Interviewer: The target is the bacterial type I-E CRISPR-associated protein Cas6/Cse3/CasE: MIAGLWKLSAADCAKLNLKDEYAVHKAVYSLFPDNRSAEDKKKDISSGFQYADKGGGYNSRMILLLANREPVAPSCGELDLKPVTVDFLSADYYGFQVIMNPVKRDKKSAKAVPVKGRENLIKWFCGKAENSWGFIADENKLDVSGMSAVIFSKNGSTDITYNKAVFKGVLTVKDRKKFQESFTHGIGKARAFGFGLLELVPLLKNN

The starting design is a 78-residue minibinder: QSIFEQLKRWFKTLKYFAKIFIKDEEELKKLIKELKDLEDEFEKAYEKGDEEKIWSFMFKLFDNPPIGALLMFAFSVN

This is the structural model for those sequences.
């Protein structure tokens, strides 16, 4: 796997017309030409990459990439690439951050509805992690922030709104295979729109 | 190992990798200063024995766009 860091100056952002989150989605997708077969598209096989819009730094915007292949050279900005080895995923403990679109199935309507409220978000995240993502998030070290609505405006179409929350904490690996899949493919909903990239830093055993 | 010792290693590692990945000298100066300022606050929290505040510095490092993006790079070659 390959991690990428795309730095975009204010001039680069203007050149790419990065006016909203849909523009960021399009800019990132331009780095990864679609190489999926018609058969793979029918099977709903992923595009093989993820991104997280880390926002503005000093005089630049940062977009984190994680992909199964090398991106094409960007038309502007600076792109740094680094390999991510299987050994990186071998630790038992990690500090983590992930930008999420927290949704749950409404039992009455069977529709996806936003998870709202800090306590509900914590319970939702910890439950999904243990049941679906192969890790246990330490509830006592879990921070939830950046709760907002993200609006995607597409070619004069009706806006699409995603609820956003940023989760930070400490995790313990419960199921190695599920955890590796979760990192490789992302977690949760709206992954194509910059959600669900699990940012990891290995931690030593905490007694 | 305590969270203090682990995050102390994070500050050291981040300063090292910042010098590798940040080419613009003005950006590098600002980032190193910000890391040093955060490290000073972190050490003061340790001296006061405020363990919960020490954990909060992990979140602060993730929240800073250039720092948070560097975290995975700094540790991905293990």
């Amino acid at each position: 796997m390959i991690a990428g860091l795309w730095k975009l100056s204010a001039a680069d952002c203007a050149k790419l017309n990065l006016k909203d989150e849909y523009a960021v989605h399009k800019a990132v997708y331009s780095l990864f030409p679609d190489n999926r077969s018609a058969e793979d598209k029918k099977k709903d096989i992923s595009s093989g990459f993820q991104y997280a819009d880390k926002g503005g730094g000093y005089n630049s915007r940062m977009i984190l990439l994680l992909a199964n292949r090398e991106p094409v050279a960007p038309s502007c900005g600076e792109l740094d690439l680094k390999p991510v080895t299987v050994d990186f995923l071998s630790a038992d403990y990690y500090g983590f951050q992930v930008i999420m679109n927290p949704v749950k199935r409404d039992k009455k309507s069977a529709k996806a509805v936003p998870v709202k409220g800090r306590e509900n978000l914590i319970k939702w995240f910890c439950g999904k992690a243990e049941n679906s993502w192969g890790f246990i998030a330490d509830e006592n070290k879990l921070d939830v922030s950046g709760m907002s609505a993200v609006i995607f405006s597409k070619n004069g179409s009706t806006d699409i709104t995603y609820n956003k929350a940023v989760f930070k904490g400490v995790l313990t690996v419960k199921d190695r295979k599920k955890f590796q899949e979760s990192f490789t493919h992302g977690i949760g909903k709206a992954r194509a729109f910059g959600f669900g990239l699990l940012e990891l830093v290995p931690l030593l055993k905490n007694n | 190992q305590s969270i203090f010792e682990q995050l102390k290693r994070w500050f050291k590692t981040l300063k090292y990798f910042a010098k590798i990945f940040i080419k613009d000298e003005e950006e590098l100066k600002k980032l190193i200063k910000e890391l040093k300022d955060l490290e000073d606050e972190f050490e003061k929290a340790y001296e006061k024995g405020d363990e919960e505040k020490i954990w909060s510095f992990m979140f602060k490092l993730f929240d800073n766009p250039p720092i948070g993006a560097l975290l995975m790079f700094a540790f991905s070659v293990n």

Where does it sit?

Designer: Mainly against target strands, including hydrophobic Leu5, Leu64 and Val201, and on the loop around Leu204. Binder helices 3 and 4 supply most contacts. Every structure and binding effect here is computed, not measured.

Interviewer: Should I prioritize binder proline 66 to leucine with valine 77 to threonine? In helix 4, they touch target Tyr58 and Lys82 respectively.

Designer: Yes, predicted binding rises, and this becomes the reference. Leu66 packs against target Met62, while Thr77 adds a hydrogen bond to Lys82. Either could help, since each suits its partner's chemistry.

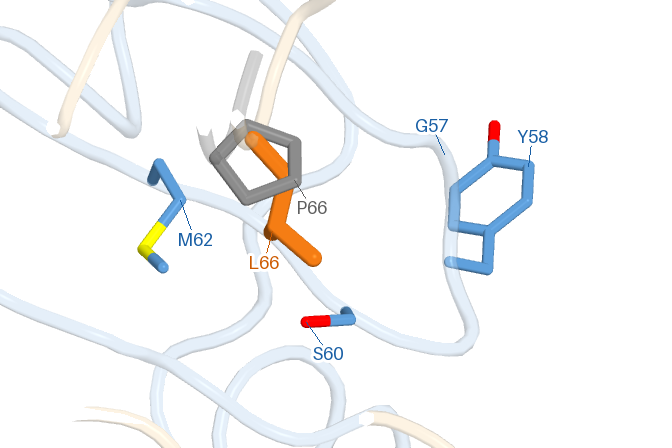
Proline 66 to leucine near target Tyr58 and Met62, with the old side chain gray, the new orange and target residues blue. The close-ups each come from a single predicted structure, whose polar contacts are dashed; a bond that most other predictions lack is treated as absent in the text.

Interviewer: What's the verdict on phenylalanine 59 to tyrosine with leucine 70 to isoleucine? Phe59, in helix 3, contacts target Asp143 and Lys168; Leu70 grazes Leu5.

Designer: Neutral in the prediction, so the reference stays. Tyr59 hydrogen-bonds to target Lys141's backbone and Ile70 meets Met62, but binder Met72 loses contacts, perhaps offsetting this.

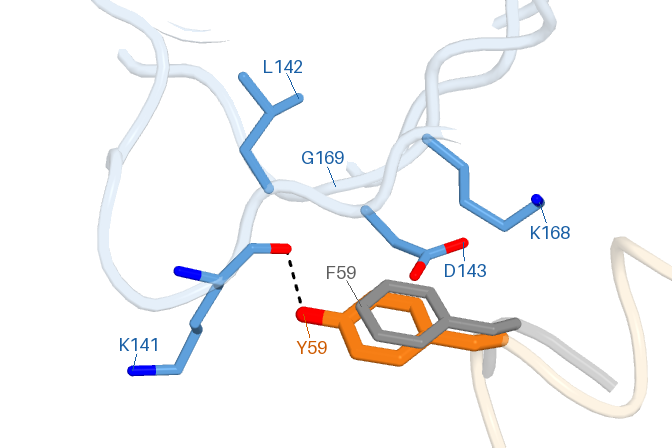
Phenylalanine 59 to tyrosine near target Lys141, Asp143 and Lys168.

Interviewer: Does glutamine 6 to methionine with proline 65 to valine impair binding? Gln6, in helix 1, hydrogen-bonds to target Leu204's backbone; Pro65 rests on Gly56.

Designer: Yes, severely, as modelled. No reliable bound arrangement emerges, so contacts cannot explain it. Methionine cannot supply that side-chain bond, and proline may shape the start of helix 4.

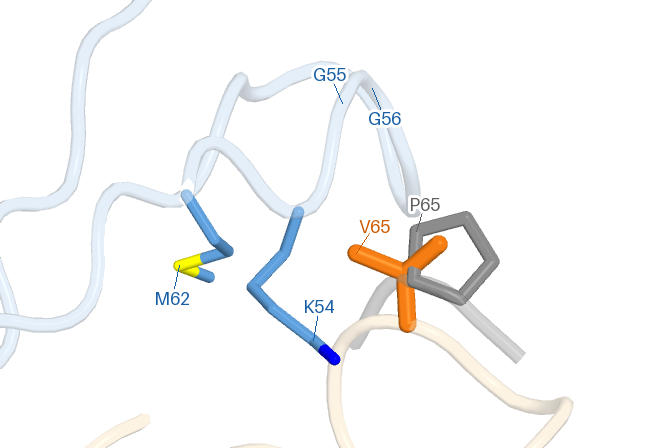
Proline 65 to valine near target Lys54, Gly55 and Gly56.

Interviewer: With methionine 72 to glycine and phenylalanine 75 to tyrosine, do we lose affinity? Met72 touches target Leu64, Phe88, Phe183 and Glu199; Phe75 touches Val201.

Designer: Yes, predicted affinity falls sharply. Tyr75 keeps Val201 and adds Pro202, but Gly72 has no lasting contact. Glycine probably leaves a hydrophobic gap and loosens the helix, though neither substitution is isolated.

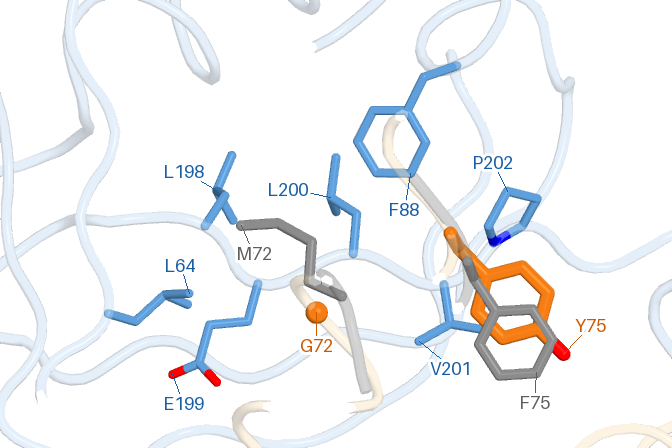
Methionine 72 to glycine and phenylalanine 75 to tyrosine near target Leu64, Phe88 and Val201.

Interviewer: Should I prioritize glutamine 1 to methionine, methionine 72 to valine and phenylalanine 73 to tyrosine? Gln1 touches target Leu204, Met72 that hydrophobic patch, and Phe73 the strands around Leu5 and Lys82.

Designer: Yes, computed binding rises, making this the reference. Met1 adds a backbone bond with target Lys205, and Val72 retains Leu64 and Glu199. Tyr73 gains hydrogen bonds to Asp80 and nearby backbone, plausibly because its hydroxyl suits that polar edge. The three share the credit.

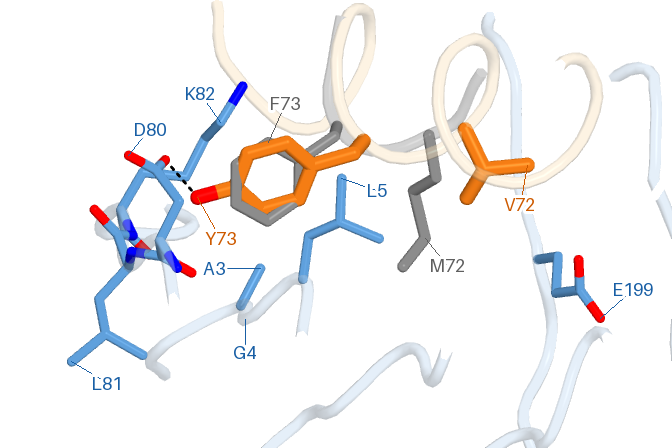
Phenylalanine 73 to tyrosine and methionine 72 to valine near target Leu5, Asp80 and Glu199.

Interviewer: What's the verdict on lysine 30 to glutamine with alanine 69 to valine? Lys30, in helix 2, touches target Tyr58; Ala69, in helix 4, touches Lys54 and Met62.

Designer: Strongly unfavourable, with much weaker predicted binding. Gln30 keeps Tyr58, but Val69 shifts to target Leu5 and binder Val72 loses Leu64. The branched side chain may displace the helix.

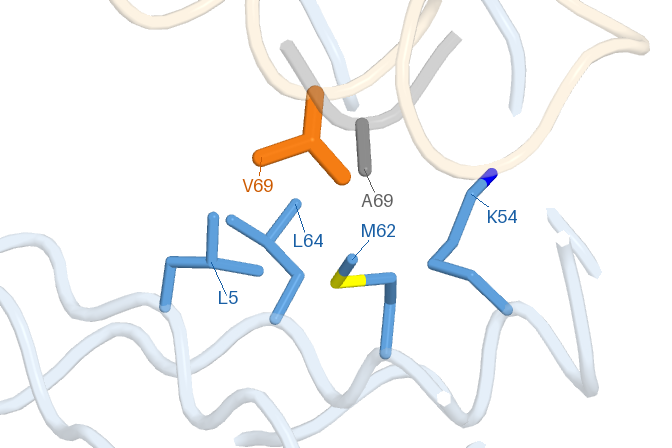
Alanine 69 to valine near target Leu5, Lys54 and Met62.

Interviewer: Do serine 2 to aspartate, phenylalanine 62 to isoleucine and phenylalanine 75 to methionine impair binding? Ser2 brushes target Asn206, Phe62 covers Gly95 through Gln97, Lys168 and Val201, and Phe75 touches Val201.

Designer: Yes, modelled binding is impaired. Asp2 packs against Asn206 and Met75 adds Pro202, but Ile62 loses Phe96 and Lys168. Backbone bonds to target Lys205 and Asn206 also disappear, so the cause is unclear.

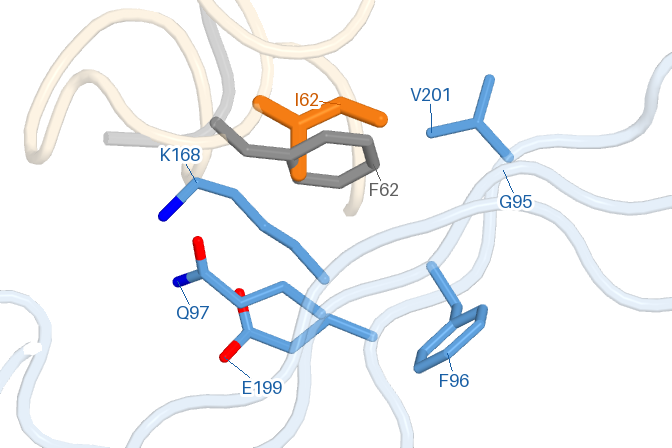
Phenylalanine 62 to isoleucine near target Phe96, Lys168 and Val201.

Interviewer: With lysine 23 to phenylalanine, glutamate 27 to aspartate and proline 65 to glutamate, do we lose affinity? Lys23 grazes target Glu78, Glu27 forms a salt bridge with Lys7, and Pro65 touches Gly56.

Designer: Yes, expected affinity falls. Phe23 meets Glu78, Glu65 bonds to Gly56's backbone, and the shorter Asp27 trades its salt bridge for backbone bonds around target Asn59. Losing that charge pair or the proline may outweigh the additions.

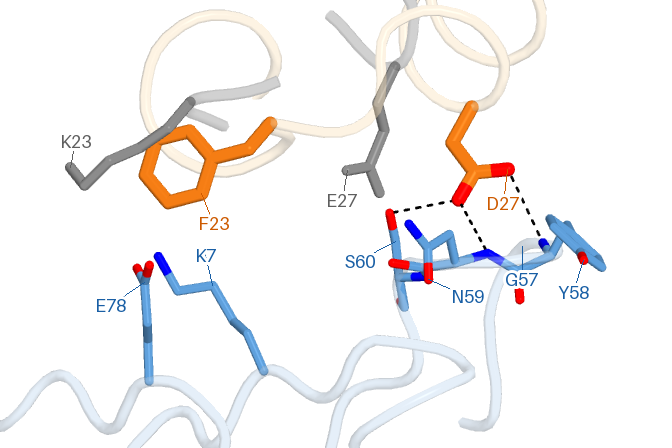
Glutamate 27 to aspartate and lysine 23 to phenylalanine near target Lys7, Asn59 and Glu78.

Interviewer: Should I prioritize phenylalanine 59 to tyrosine with serine 76 to methionine? Phe59 contacts target Lys141, Asp143 and Lys168; Ser76 only skims Phe88 and nearby residues.

Designer: Yes, predicted binding rises, and this becomes the reference. Tyr59 again bonds to Lys141's backbone. Met76 packs against target Phe88 and Phe183 and makes a backbone bond with Thr85. Covering those aromatics seems the likelier contribution, given Tyr59's earlier neutral pairing, but it isn't isolated.

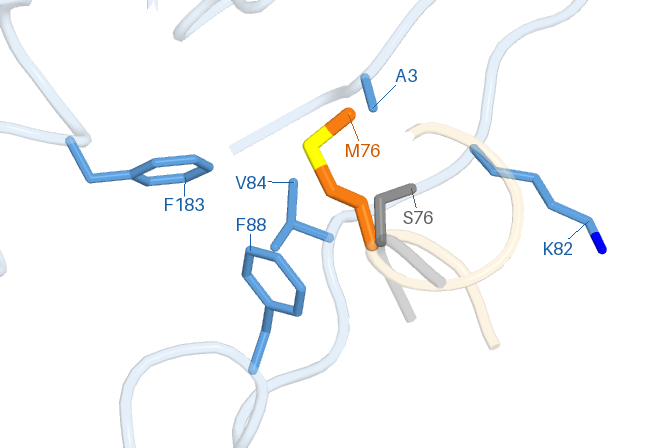
Serine 76 to methionine near target Phe88 and Phe183.

Interviewer: What's the verdict on isoleucine 3 to asparagine with alanine 69 to valine? Ile3's backbone bonds to target Asn206; Ala69 now touches Met62 and Leu64.

Designer: Unfavourable, with weaker computed binding. Asn3 still bonds to Asn206. Val69 adds target Leu5 and Lys54, yet binder Val72 again loses Leu64. Both Val69 designs suggest crowding, though each carries another substitution.

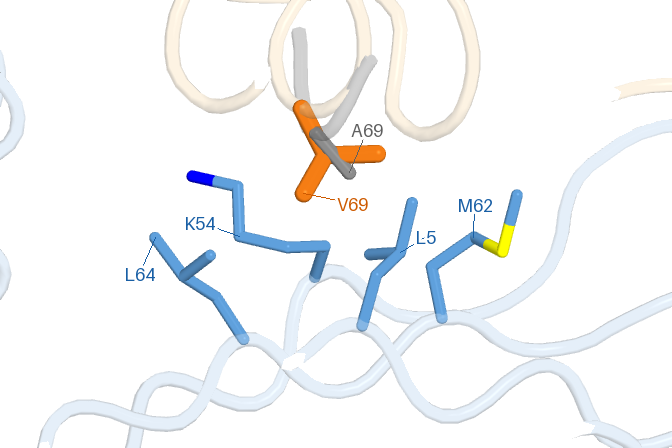
Alanine 69 to valine near target Leu5, Met62 and Leu64.

Interviewer: Does glutamine 6 to tyrosine with phenylalanine 21 to glycine impair binding? Gln6 touches target Leu203 and bonds to Leu204; Phe21, in helix 1, contacts Leu5 and Asp80.

Designer: Yes, in the prediction. Tyr6 keeps the packing without the hydrogen bond, and Gly21 loses its hold on the target. Either loss could matter.

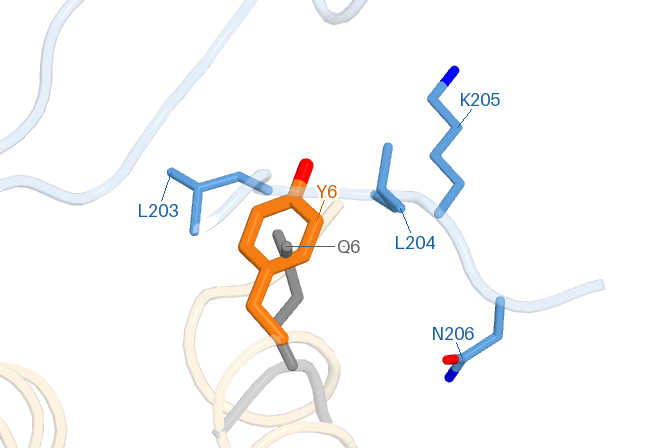
Glutamine 6 to tyrosine near target Leu203 and Leu204.

Interviewer: With phenylalanine 21 to isoleucine and tyrosine 59 to leucine, do we lose affinity? Phe21 has those same partners; Tyr59 bonds to target Lys141.

Designer: Yes, modelled affinity falls. Ile21 touches only Asp80. Leu59 contacts target Asp143 and Lys168 but loses Lys141, perhaps for lack of a ring and hydroxyl.

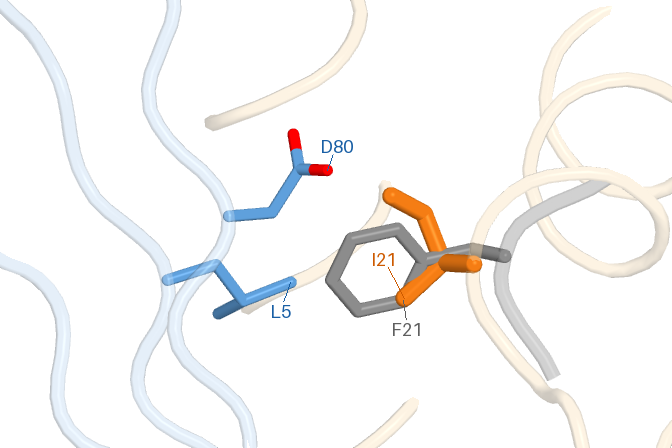
Phenylalanine 21 to isoleucine near target Leu5 and Asp80.

Interviewer: Should I prioritize tryptophan 55 to phenylalanine with aspartate 63 to glycine? In helix 3, Trp55 touches target Lys141 and Val170; Asp63 forms a salt bridge with Lys168.

Designer: No particular reason; predicted binding is about the same, so the reference stays. Phe55 keeps both partners, while Gly63 gives up the bridge, which apparently contributes little.

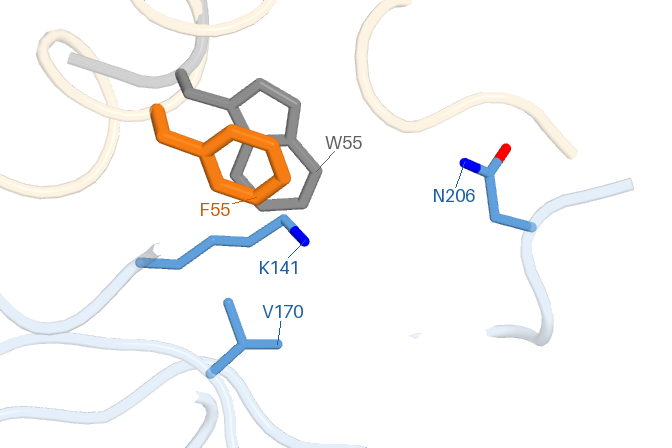
Tryptophan 55 to phenylalanine near target Lys141 and Val170.

Interviewer: What's the verdict on phenylalanine 62 to leucine with aspartate 63 to glycine? Phe62 spans target Gly95 through Gln97, Lys168 and Val201; Asp63 pairs with Lys168.

Designer: Neutral, as computed, and the reference holds. Leu62 packs only against Phe96, keeping a backbone bond to target Lys54, and the bridge disappears again. The ring's broad contact seems dispensable.

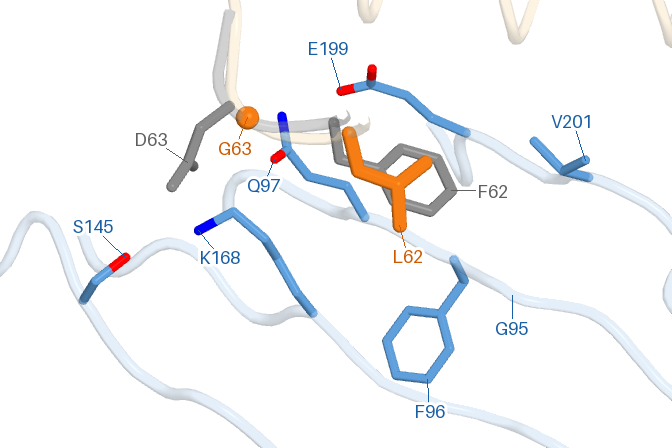
Phenylalanine 62 to leucine and aspartate 63 to glycine near target Phe96, Gln97 and Lys168.

Interviewer: Does phenylalanine 21 to leucine with phenylalanine 62 to leucine impair binding? Phe21 touches target Leu5 and Asp80; Phe62 covers the patch around Phe96.

Designer: No, predicted binding is left essentially intact. Leu21 keeps only Asp80, and Leu62 just a backbone bond to target Gln97. Lost packing at these positions therefore seems insufficient to explain the isoleucine designs.

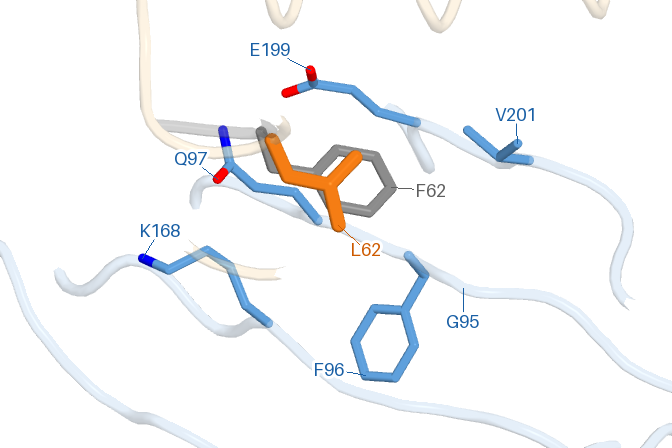
Phenylalanine 62 to leucine near target Phe96, Gln97 and Val201.

Interviewer: Which design is best overall?

Designer: The reference carrying Met1, Tyr59, Leu66, Val72, Tyr73, Met76 and Thr77, predicted to bind far better than the start, with a confidently modelled interface: MSIFEQLKRWFKTLKYFAKIFIKDEEELKKLIKELKDLEDEFEKAYEKGDEEKIWSFMYKLFDNPLIGALLVYAFMTN

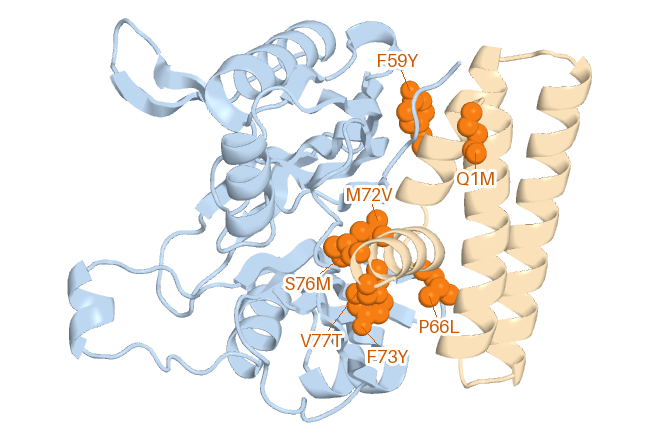
The final complex, target pale blue and binder pale orange, with side chains that differ from the start as orange spheres.

Interviewer: What does this target want from a binder?

Designer: The predictions favor hydrophobic helix 4 side chains: Leu66 against target Met62, Val72 against Leu64, and Met76 against Phe88 and Phe183. Around them, they favor hydrogen bonding from binder Gln6, Tyr59 and Tyr73, and Glu27's salt bridge with target Lys7. Binder positions 21 and 62 tolerate leucine, 55 phenylalanine and 63 glycine. Avoid valine at 69, glycine at 21 or 72, and replacing Gln6 or Pro65, remembering that these warnings all come from combined substitutions.